A nanobody against a Leptotrichia phosphoserine phosphatase

The target is phosphoserine phosphatase from Leptotrichia, possibly one domain of it, and the binder is a nanobody.

Target sequence: MNVYDFDKTIYDGDSTLDFYIFSIKRNLLLLRYFPKQFSGIILYHLKIINKERCKEFFFSFLNGIKNIDDEIKKFWERNEKKIKNWYLNQKNEKDVVISASPEWLLKSITNKLEINLIATKVDKRTGKFNSLNCYGNEKVKRFKEKFPNGEIENFYSDHHSDTPMFLISKNAWIVKGEKIEKWTDGKEQIK

Starting nanobody sequence: QVQLVESGGGLVQAGGSLTLSCVASGRTFSKDAMGWFRQAPGKEREFVAAINGGGDATNYADSVKGRFTISRDDAKNTVYLQMNSLKPEETAVYYCAAAEGGLISRRPSSYDYWGQGTQVTVSS

Co-folded model of the target and the binder:
């Protein structure tokens, strides 16, 4: 099976940031959450909170959205065009997206693409984490839990933070915009 | 009333070529995904090829990769299937389909509109 990171890999940009901007443009009152979001950034840089807590402060704006399911639907109607063509050319029903992004955000688009999803479980109304961030080694753990006998033929990512997934894959690829290059550094280091 | 009408089918010898056309009417399909499917007698309808809205992404069944080419001409509201190096097992009724929303799908259930089909017969 082939496994893909989502943001900057098969989606052109950051889907969480795009959703936030989309939501603000539709309801400027959501800007009332900015003081909390900004305080989360400060506390993270001061090392008082971890990255997951910082993301929870950012996601506080979800409390201001009246119908989150409708907002997600409208968001993807507008943004599905940002799914990259190189992926559409090779997509297969057995494909797996594995992402640190919220499951509630990505589930709609992965259902439309008719593919599998592994992502961070976040409450879509409060922004509270219901699982560990699906990042680094946690991606490997989550993949093996869902596909205990699964073999990764090709893994695609834009960032070296996915080295744990790279190391369990037969082949791995670095994606930079529309360019796909063989990812070799980690395998040479496995020796 | 939305209609998809296929043409260009017929009898061809193995190794030969055909071009199928599908003309759409009753709606502008330039933003829709378009697909070709085929059904041999006694078999389920199977995916052949699809092209997204805008025409810059295509997807093919493994059995036809490198031999078949899907394309579209949105000014004529028409989608094409160029079939080269045809094999006898590719004898089937070929159907054109359209899906609202522009995303490619391999599943027949994802397509909202269907043509009546055109027969392609490949003789050995």

Every structure and every binding outcome described here was computed; none was measured in a laboratory. Residues are numbered sequentially along each chain as shown.

Round 1 tested the mutation G102F, in the binder's CDR3 loop. Provided G102F was present, the binder's hold on the target was predicted to tighten plainly. In the parent, G102 had no steady contact with the target. F102 lay against the target's E80 and K81, although the backbone hydrogen bond from the binder's I104 to the target's K91 was lost. A likely reason for the gain is that an aromatic ring offers a broad surface where glycine has no side chain at all. G102F was carried forward into the new parent.

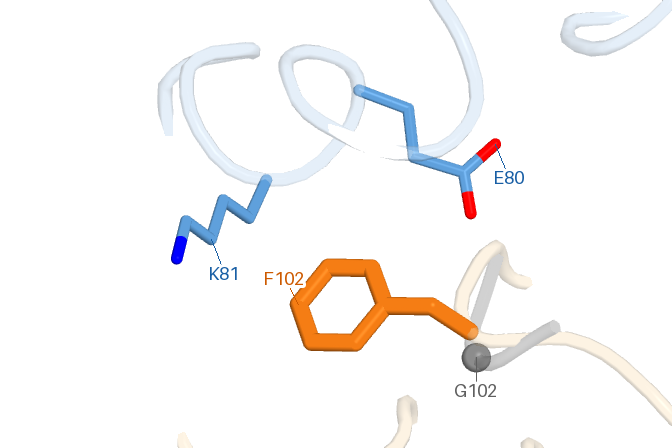
Close-up of G102F, with the old side chain in gray, the new one in orange and the target's E80 and K81 in blue. Here and below, any dashes link polar atoms that lie close in one sampled model; the discussion ignores those that don't recur across predictions.

Round 2 tested A57L, in CDR2. With A57L, the predicted affinity of the binder for the target fell sharply. In the parent, the small A57 sat against the target's N85 and L88. The leucine variant gave no pose that could be trusted, so its contacts cannot be described. Leucine is much bulkier than alanine, and the likeliest explanation is that this spot has little room to spare. The parent kept A57.

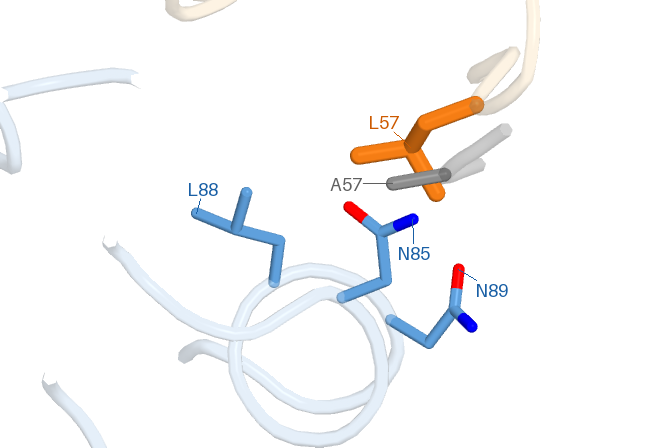
Close-up of A57L, with the target's N85, L88 and N89.

Round 3 tested D56T, next door in CDR2. The D56T variant was predicted to bind more strongly, by a plain margin. In the parent, D56 made a hydrogen bond to the target's N85 and also packed against it. T56 kept the hydrogen bond but not the packing. The modelled contacts therefore do not account for the gain; they show only that a shorter, uncharged side chain could preserve the polar link. D56T joined the parent.

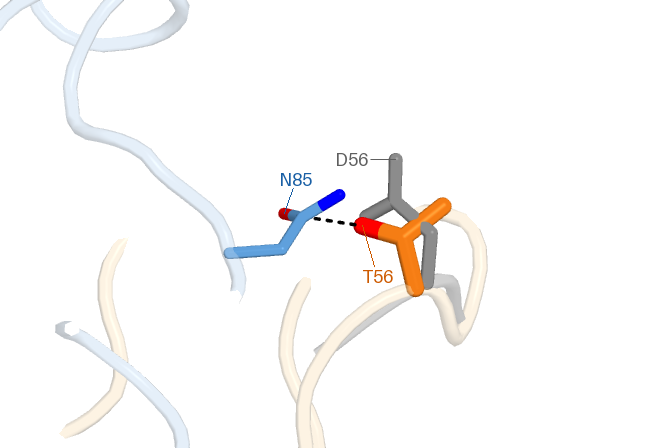
Close-up of D56T, with the target's N85.

Round 4 tested A57L again, this time beside T56. Binding to the target was what was examined for the A57L variant, and the predicted result was a large loss relative to the parent. A57 had again been resting on the target's N85 and L88, and again the leucine version produced no dependable pose. Changing the neighboring residue had not made leucine acceptable, which fits the idea that size is the obstacle. A57 stayed.

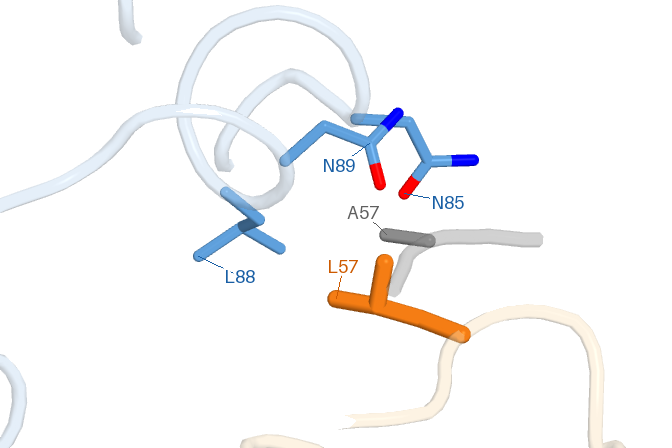
Close-up of A57L on the parent carrying T56, with the target's N85, L88 and N89.

Round 5 tested two CDR3 mutations together, S105Y and R106H. Provided S105Y and R106H were both present, the binder's hold on the target was predicted to tighten by a large margin. In the parent, S105 made a hydrogen bond to the target's E114, while R106 only grazed K91 and E114. Y105 instead packed against E114. H106 formed hydrogen bonds to both the backbone and the side chain of K91, packed on K91 and E93, and made a backbone hydrogen bond to E114. Nearby, the binder's I104 gained packing on L88, and R107 exchanged its salt bridge with E114 for a backbone hydrogen bond to the same residue. The richer contacts plausibly explain the gain, but the pair was tested as a unit, so neither mutation can claim it. Both entered the parent.

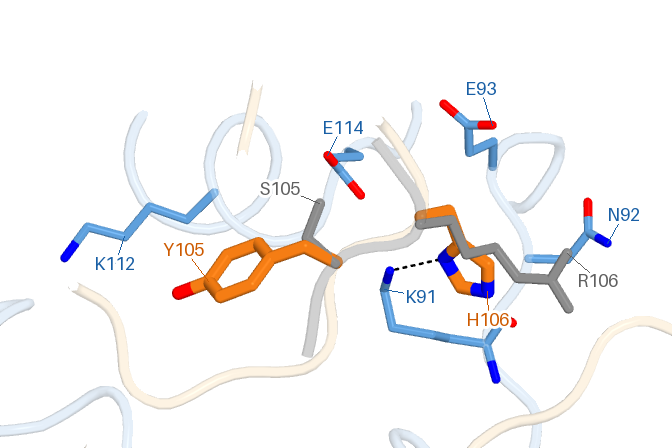
Close-up of S105Y and R106H, with the target's K91, N92, E93, K112 and E114.

Round 6 tested S110G, near the end of CDR3. With S110G, the predicted affinity of the binder for the target fell sharply. S110 had made a hydrogen bond to the target's E114; G110 had no steady contact. F102 and Y105 picked up some new contacts, but I104 lost its packing on L88, and H106 lost its packing on E93 and its hydrogen bond to the side chain of K91. Glycine has no side chain with which to replace the serine's hydrogen bond, a probable part of the loss. S110 was retained.

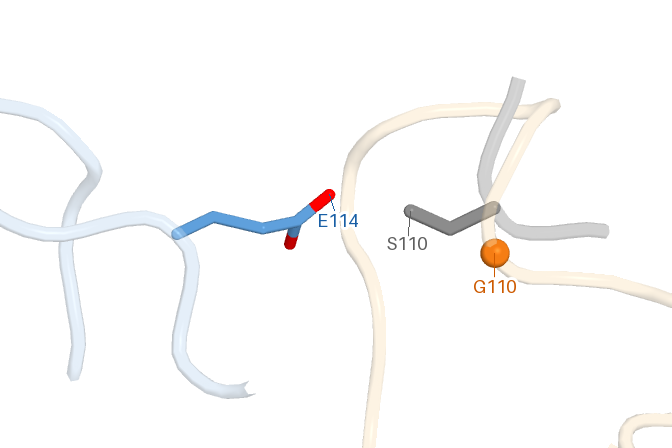
Close-up of S110G, with the target's E114.

Round 7 tested N59H, in CDR2. The N59H variant was predicted to bind much less strongly. In the parent, the side chain of N59 made hydrogen bonds to the target's backbone at L88 and K91. H59 kept the one at L88, made another at N89, and packed on N89 and K91, but the link to the backbone of K91 was gone. A57 also lost its packing on N85, and I104 its packing on L88. The larger ring seems to have been a poor substitute for the compact amide, even with polar contacts of its own. N59 remained in the parent.

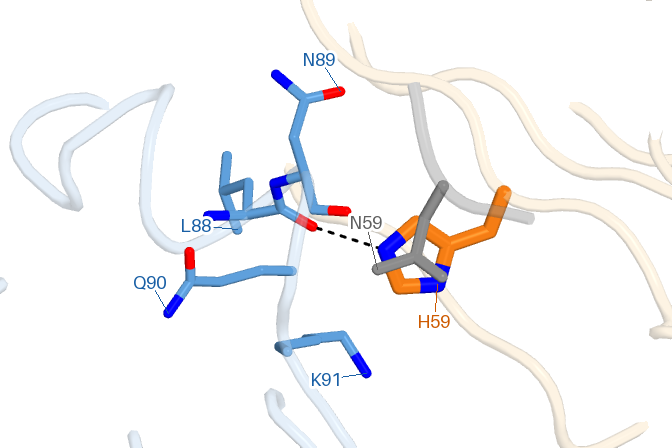
Close-up of N59H, with the target's L88, N89, Q90 and K91.

Round 8 tested I104Y, in the middle of CDR3. Binding to the target was what was examined for the I104Y variant, and the predicted result was approximate parity with the parent. I104 had packed on the target's L88 and K91 and made a backbone hydrogen bond to K91. Y104 kept the packing and added a side-chain hydrogen bond to the backbone of L88, but the backbone bond to K91 disappeared. F102 and Y105 gained contacts while L103 and H106 lost some, so gains and losses may simply have offset one another. The parent was left unchanged, with I104.

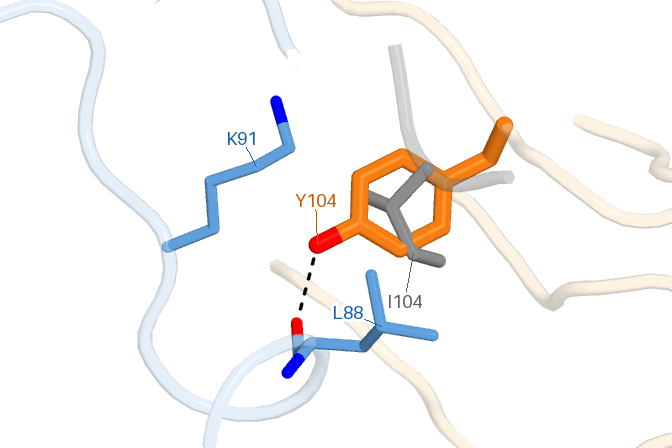
Close-up of I104Y, with the target's L88 and K91.

Round 9 tested N59D. Provided N59D was present, the binder's hold on the target was predicted to loosen greatly. N59 had been holding the target's backbone at L88 and K91. The aspartate variant had no reliable pose, so there are no new contacts to compare. The two side chains are similar in size, which points to the added negative charge as the likely problem. N59 stayed in place.

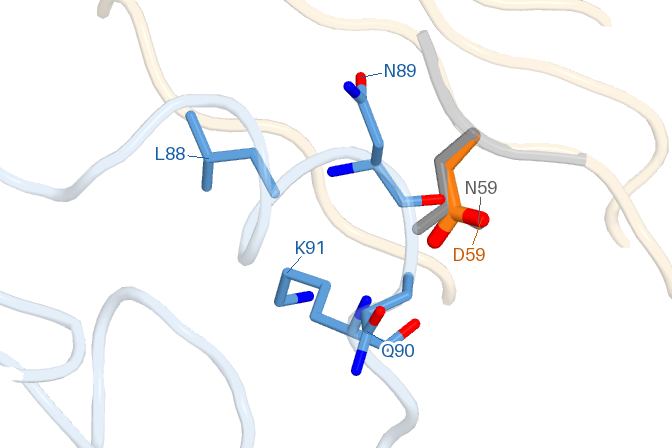
Close-up of N59D, laid onto the earlier design's pose, with the target's L88, N89, Q90 and K91.

Round 10 tested I104T and Y105M together, both in CDR3. With I104T and Y105M, the predicted affinity of the binder for the target fell sharply. T104 kept the backbone hydrogen bond to the target's K91 but lost the packing that I104 had made on L88 and K91. M105 still packed on E114, as Y105 had. H106 lost its packing on K91 and its hydrogen bond to that side chain. Threonine's smaller greasy surface may have contributed, but the two mutations cannot be separated. Neither was adopted.

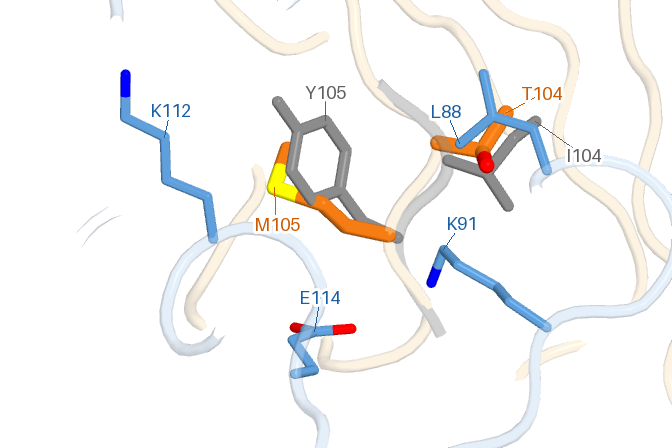
Close-up of I104T and Y105M, with the target's L88, K91, K112 and E114.

Round 11 tested S110L. The S110L variant was predicted to bind less strongly, by a plain margin. L110 packed against the target's E114 where S110 had made a hydrogen bond to it. R107 regained a salt bridge with E114, but H106 lost its packing on E93 and its hydrogen bond to the side chain of K91. A nonpolar leucine cannot supply the missing polar link to a charged glutamate, which probably counted against it. S110 was kept.

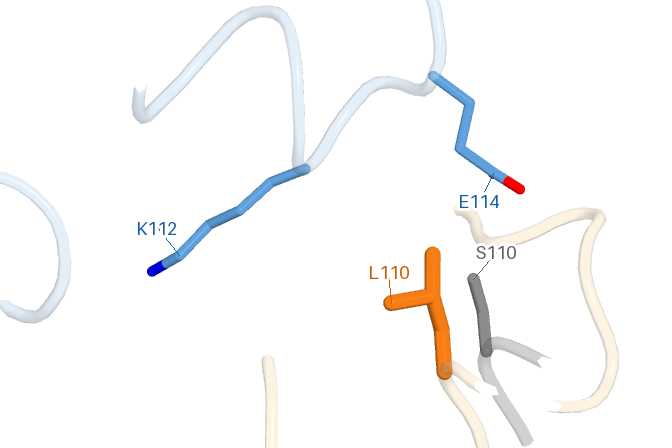
Close-up of S110L, with the target's K112 and E114.

Round 12 tested F102P. Binding to the target was what was examined for the F102P variant, and the predicted result was a large loss relative to the parent. F102 had packed on the target's E80 and K81. P102 had no steady contact, and the binder as a whole moved to a different pose. Proline lacks the aromatic ring and also stiffens the backbone, either of which could have upset the loop. F102 stayed.

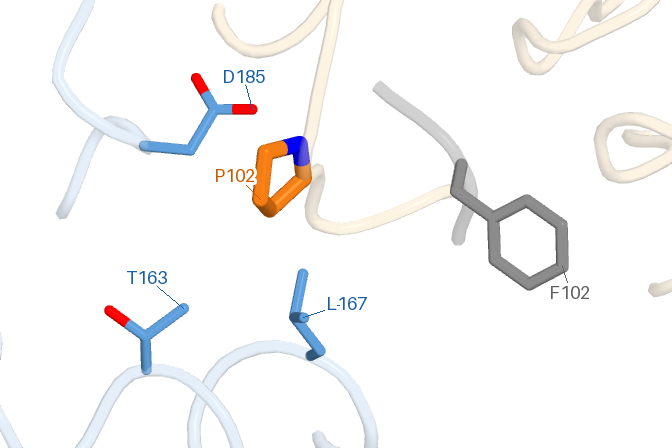
Close-up of F102P, with the old binder laid onto the new pose and the target's T163, L167 and D185.

Round 13 tested Y105S together with D112N. Provided Y105S and D112N were both present, the binder's hold on the target was predicted to loosen greatly. S105 exchanged the tyrosine's packing on the target's E114 for a hydrogen bond, and R107 regained a salt bridge there. Against that, I104 lost its packing on L88 and its backbone hydrogen bond to K91, and H106 lost its bond to the K91 side chain. Position 112 had no steady contact before or after. Losing the tyrosine's broad ring is a plausible cause, though the pairing leaves some doubt. Y105 and D112 were retained.

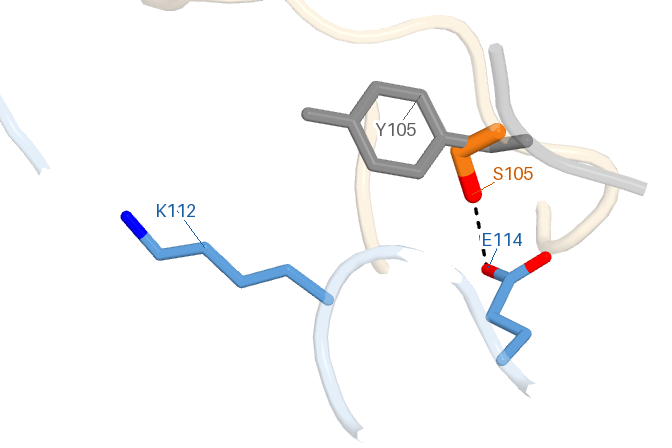
Close-up of Y105S, from the variant that also carried D112N, with the target's K112 and E114.

Round 14 tested N59V. With N59V, the predicted affinity of the binder for the target fell sharply. V59 packed on the target's N89, but both of N59's hydrogen bonds to the backbone of L88 and K91 were lost, as was A57's packing on N85. Valine's side chain is nonpolar and cannot form such bonds, which probably explains much of the loss. The parent kept N59.

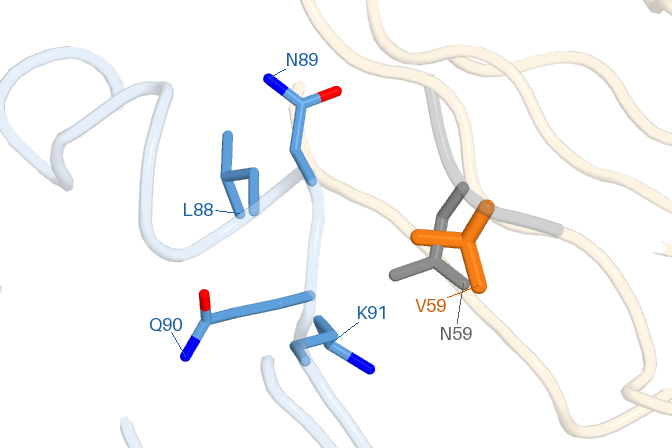
Close-up of N59V, with the target's L88, N89, Q90 and K91.

Round 15 tested S110Y. The S110Y variant was predicted to bind less strongly, by a plain margin. Y110 packed on the target's E114 and made a hydrogen bond to the backbone of N111, but the serine's hydrogen bond to E114 was gone. H106 again lost its packing on E93 and its bond to the K91 side chain. The much larger side chain may have disturbed its surroundings more than its new contacts repaid. S110 stayed.

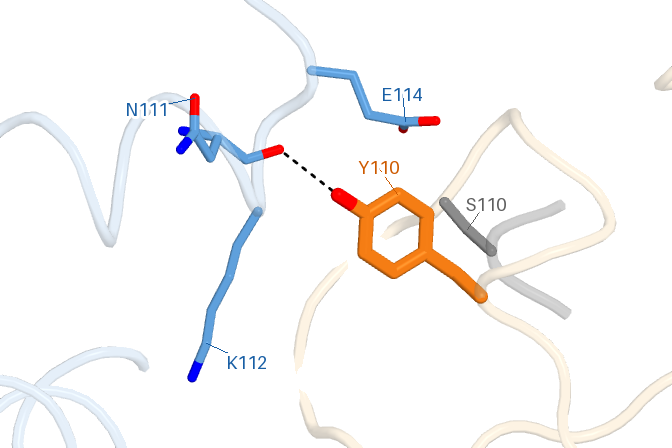
Close-up of S110Y, with the target's N111, K112 and E114.

Round 16 tested N59Y. Binding to the target was what was examined for the N59Y variant, and the predicted result was a large loss relative to the parent. No trustworthy pose emerged to show what replaced N59's hydrogen bonds to the backbone of L88 and K91. Tyrosine is far bulkier than asparagine, so crowding is a reasonable guess. N59 was kept.

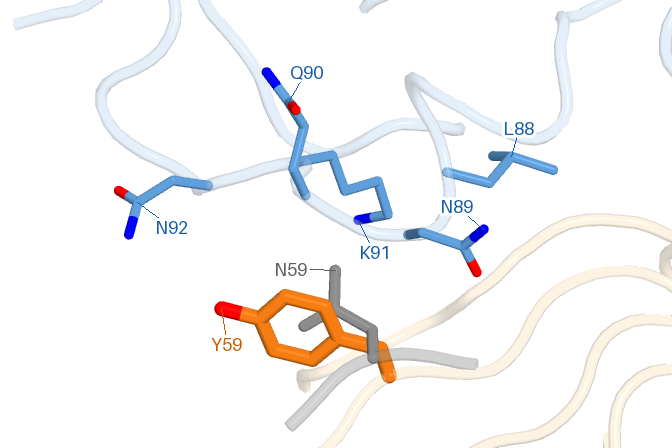
Close-up of N59Y, with the target's L88, N89, Q90, K91 and N92.

Round 17 tested S110D. Provided S110D was present, the binder's hold on the target was predicted to loosen greatly. S110 had made a hydrogen bond to the target's E114, whereas D110 placed a second negative charge close to that glutamate. Repulsion between like charges is the likely reason. The parent again kept S110.

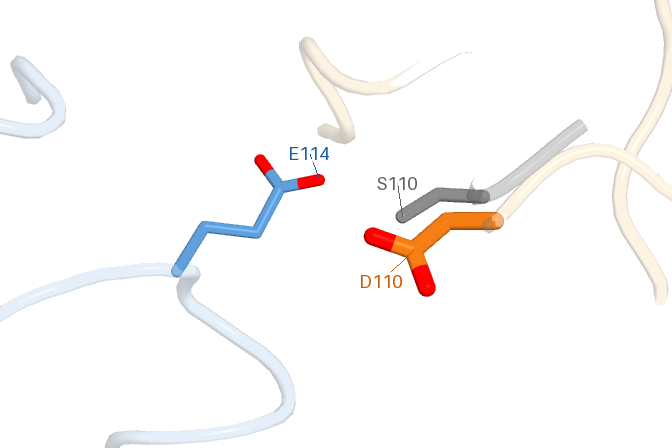
Close-up of S110D, with the target's E114.

The best design overall was therefore the parent formed in round 5, carrying G102F, D56T, S105Y and R106H. It was predicted to bind far better than the starting nanobody.

Best nanobody sequence: QVQLVESGGGLVQAGGSLTLSCVASGRTFSKDAMGWFRQAPGKEREFVAAINGGGTATNYADSVKGRFTISRDDAKNTVYLQMNSLKPEETAVYYCAAAEGFLIYHRPSSYDYWGQGTQVTVSS

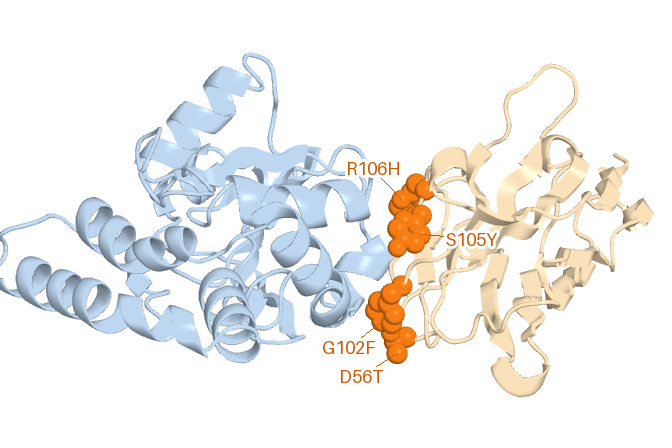
The whole complex, with the target in pale blue, the binder in pale orange and the side chains that differ from the start as orange spheres.

The predictions favor a binder that lays CDR2 along the target's N85 to K91 and CDR3 across E80, K81, L88, K91, E93 and E114. Position 57 wants a small side chain: leucine fared far worse both times. Position 59 wants asparagine, whose side chain bonds to the target's backbone; histidine, aspartate, valine and tyrosine all fared far worse. At 56, threonine was preferred to aspartate, though the contacts do not say why. Position 102 wants an aromatic phenylalanine rather than glycine or proline. Position 104 accepted isoleucine or tyrosine about equally, both of which pack on L88 and K91; threonine looked poor, but only alongside Y105M. Tyrosine at 105 and histidine at 106 worked well as a pair, and their separate shares remain unknown. Position 110 wants a small side chain that can make a hydrogen bond to E114: serine outranked glycine, leucine, tyrosine and aspartate. Above all, the predictions advise against placing negative charge beside E114, and against giving up a well-placed polar contact merely to gain bulk.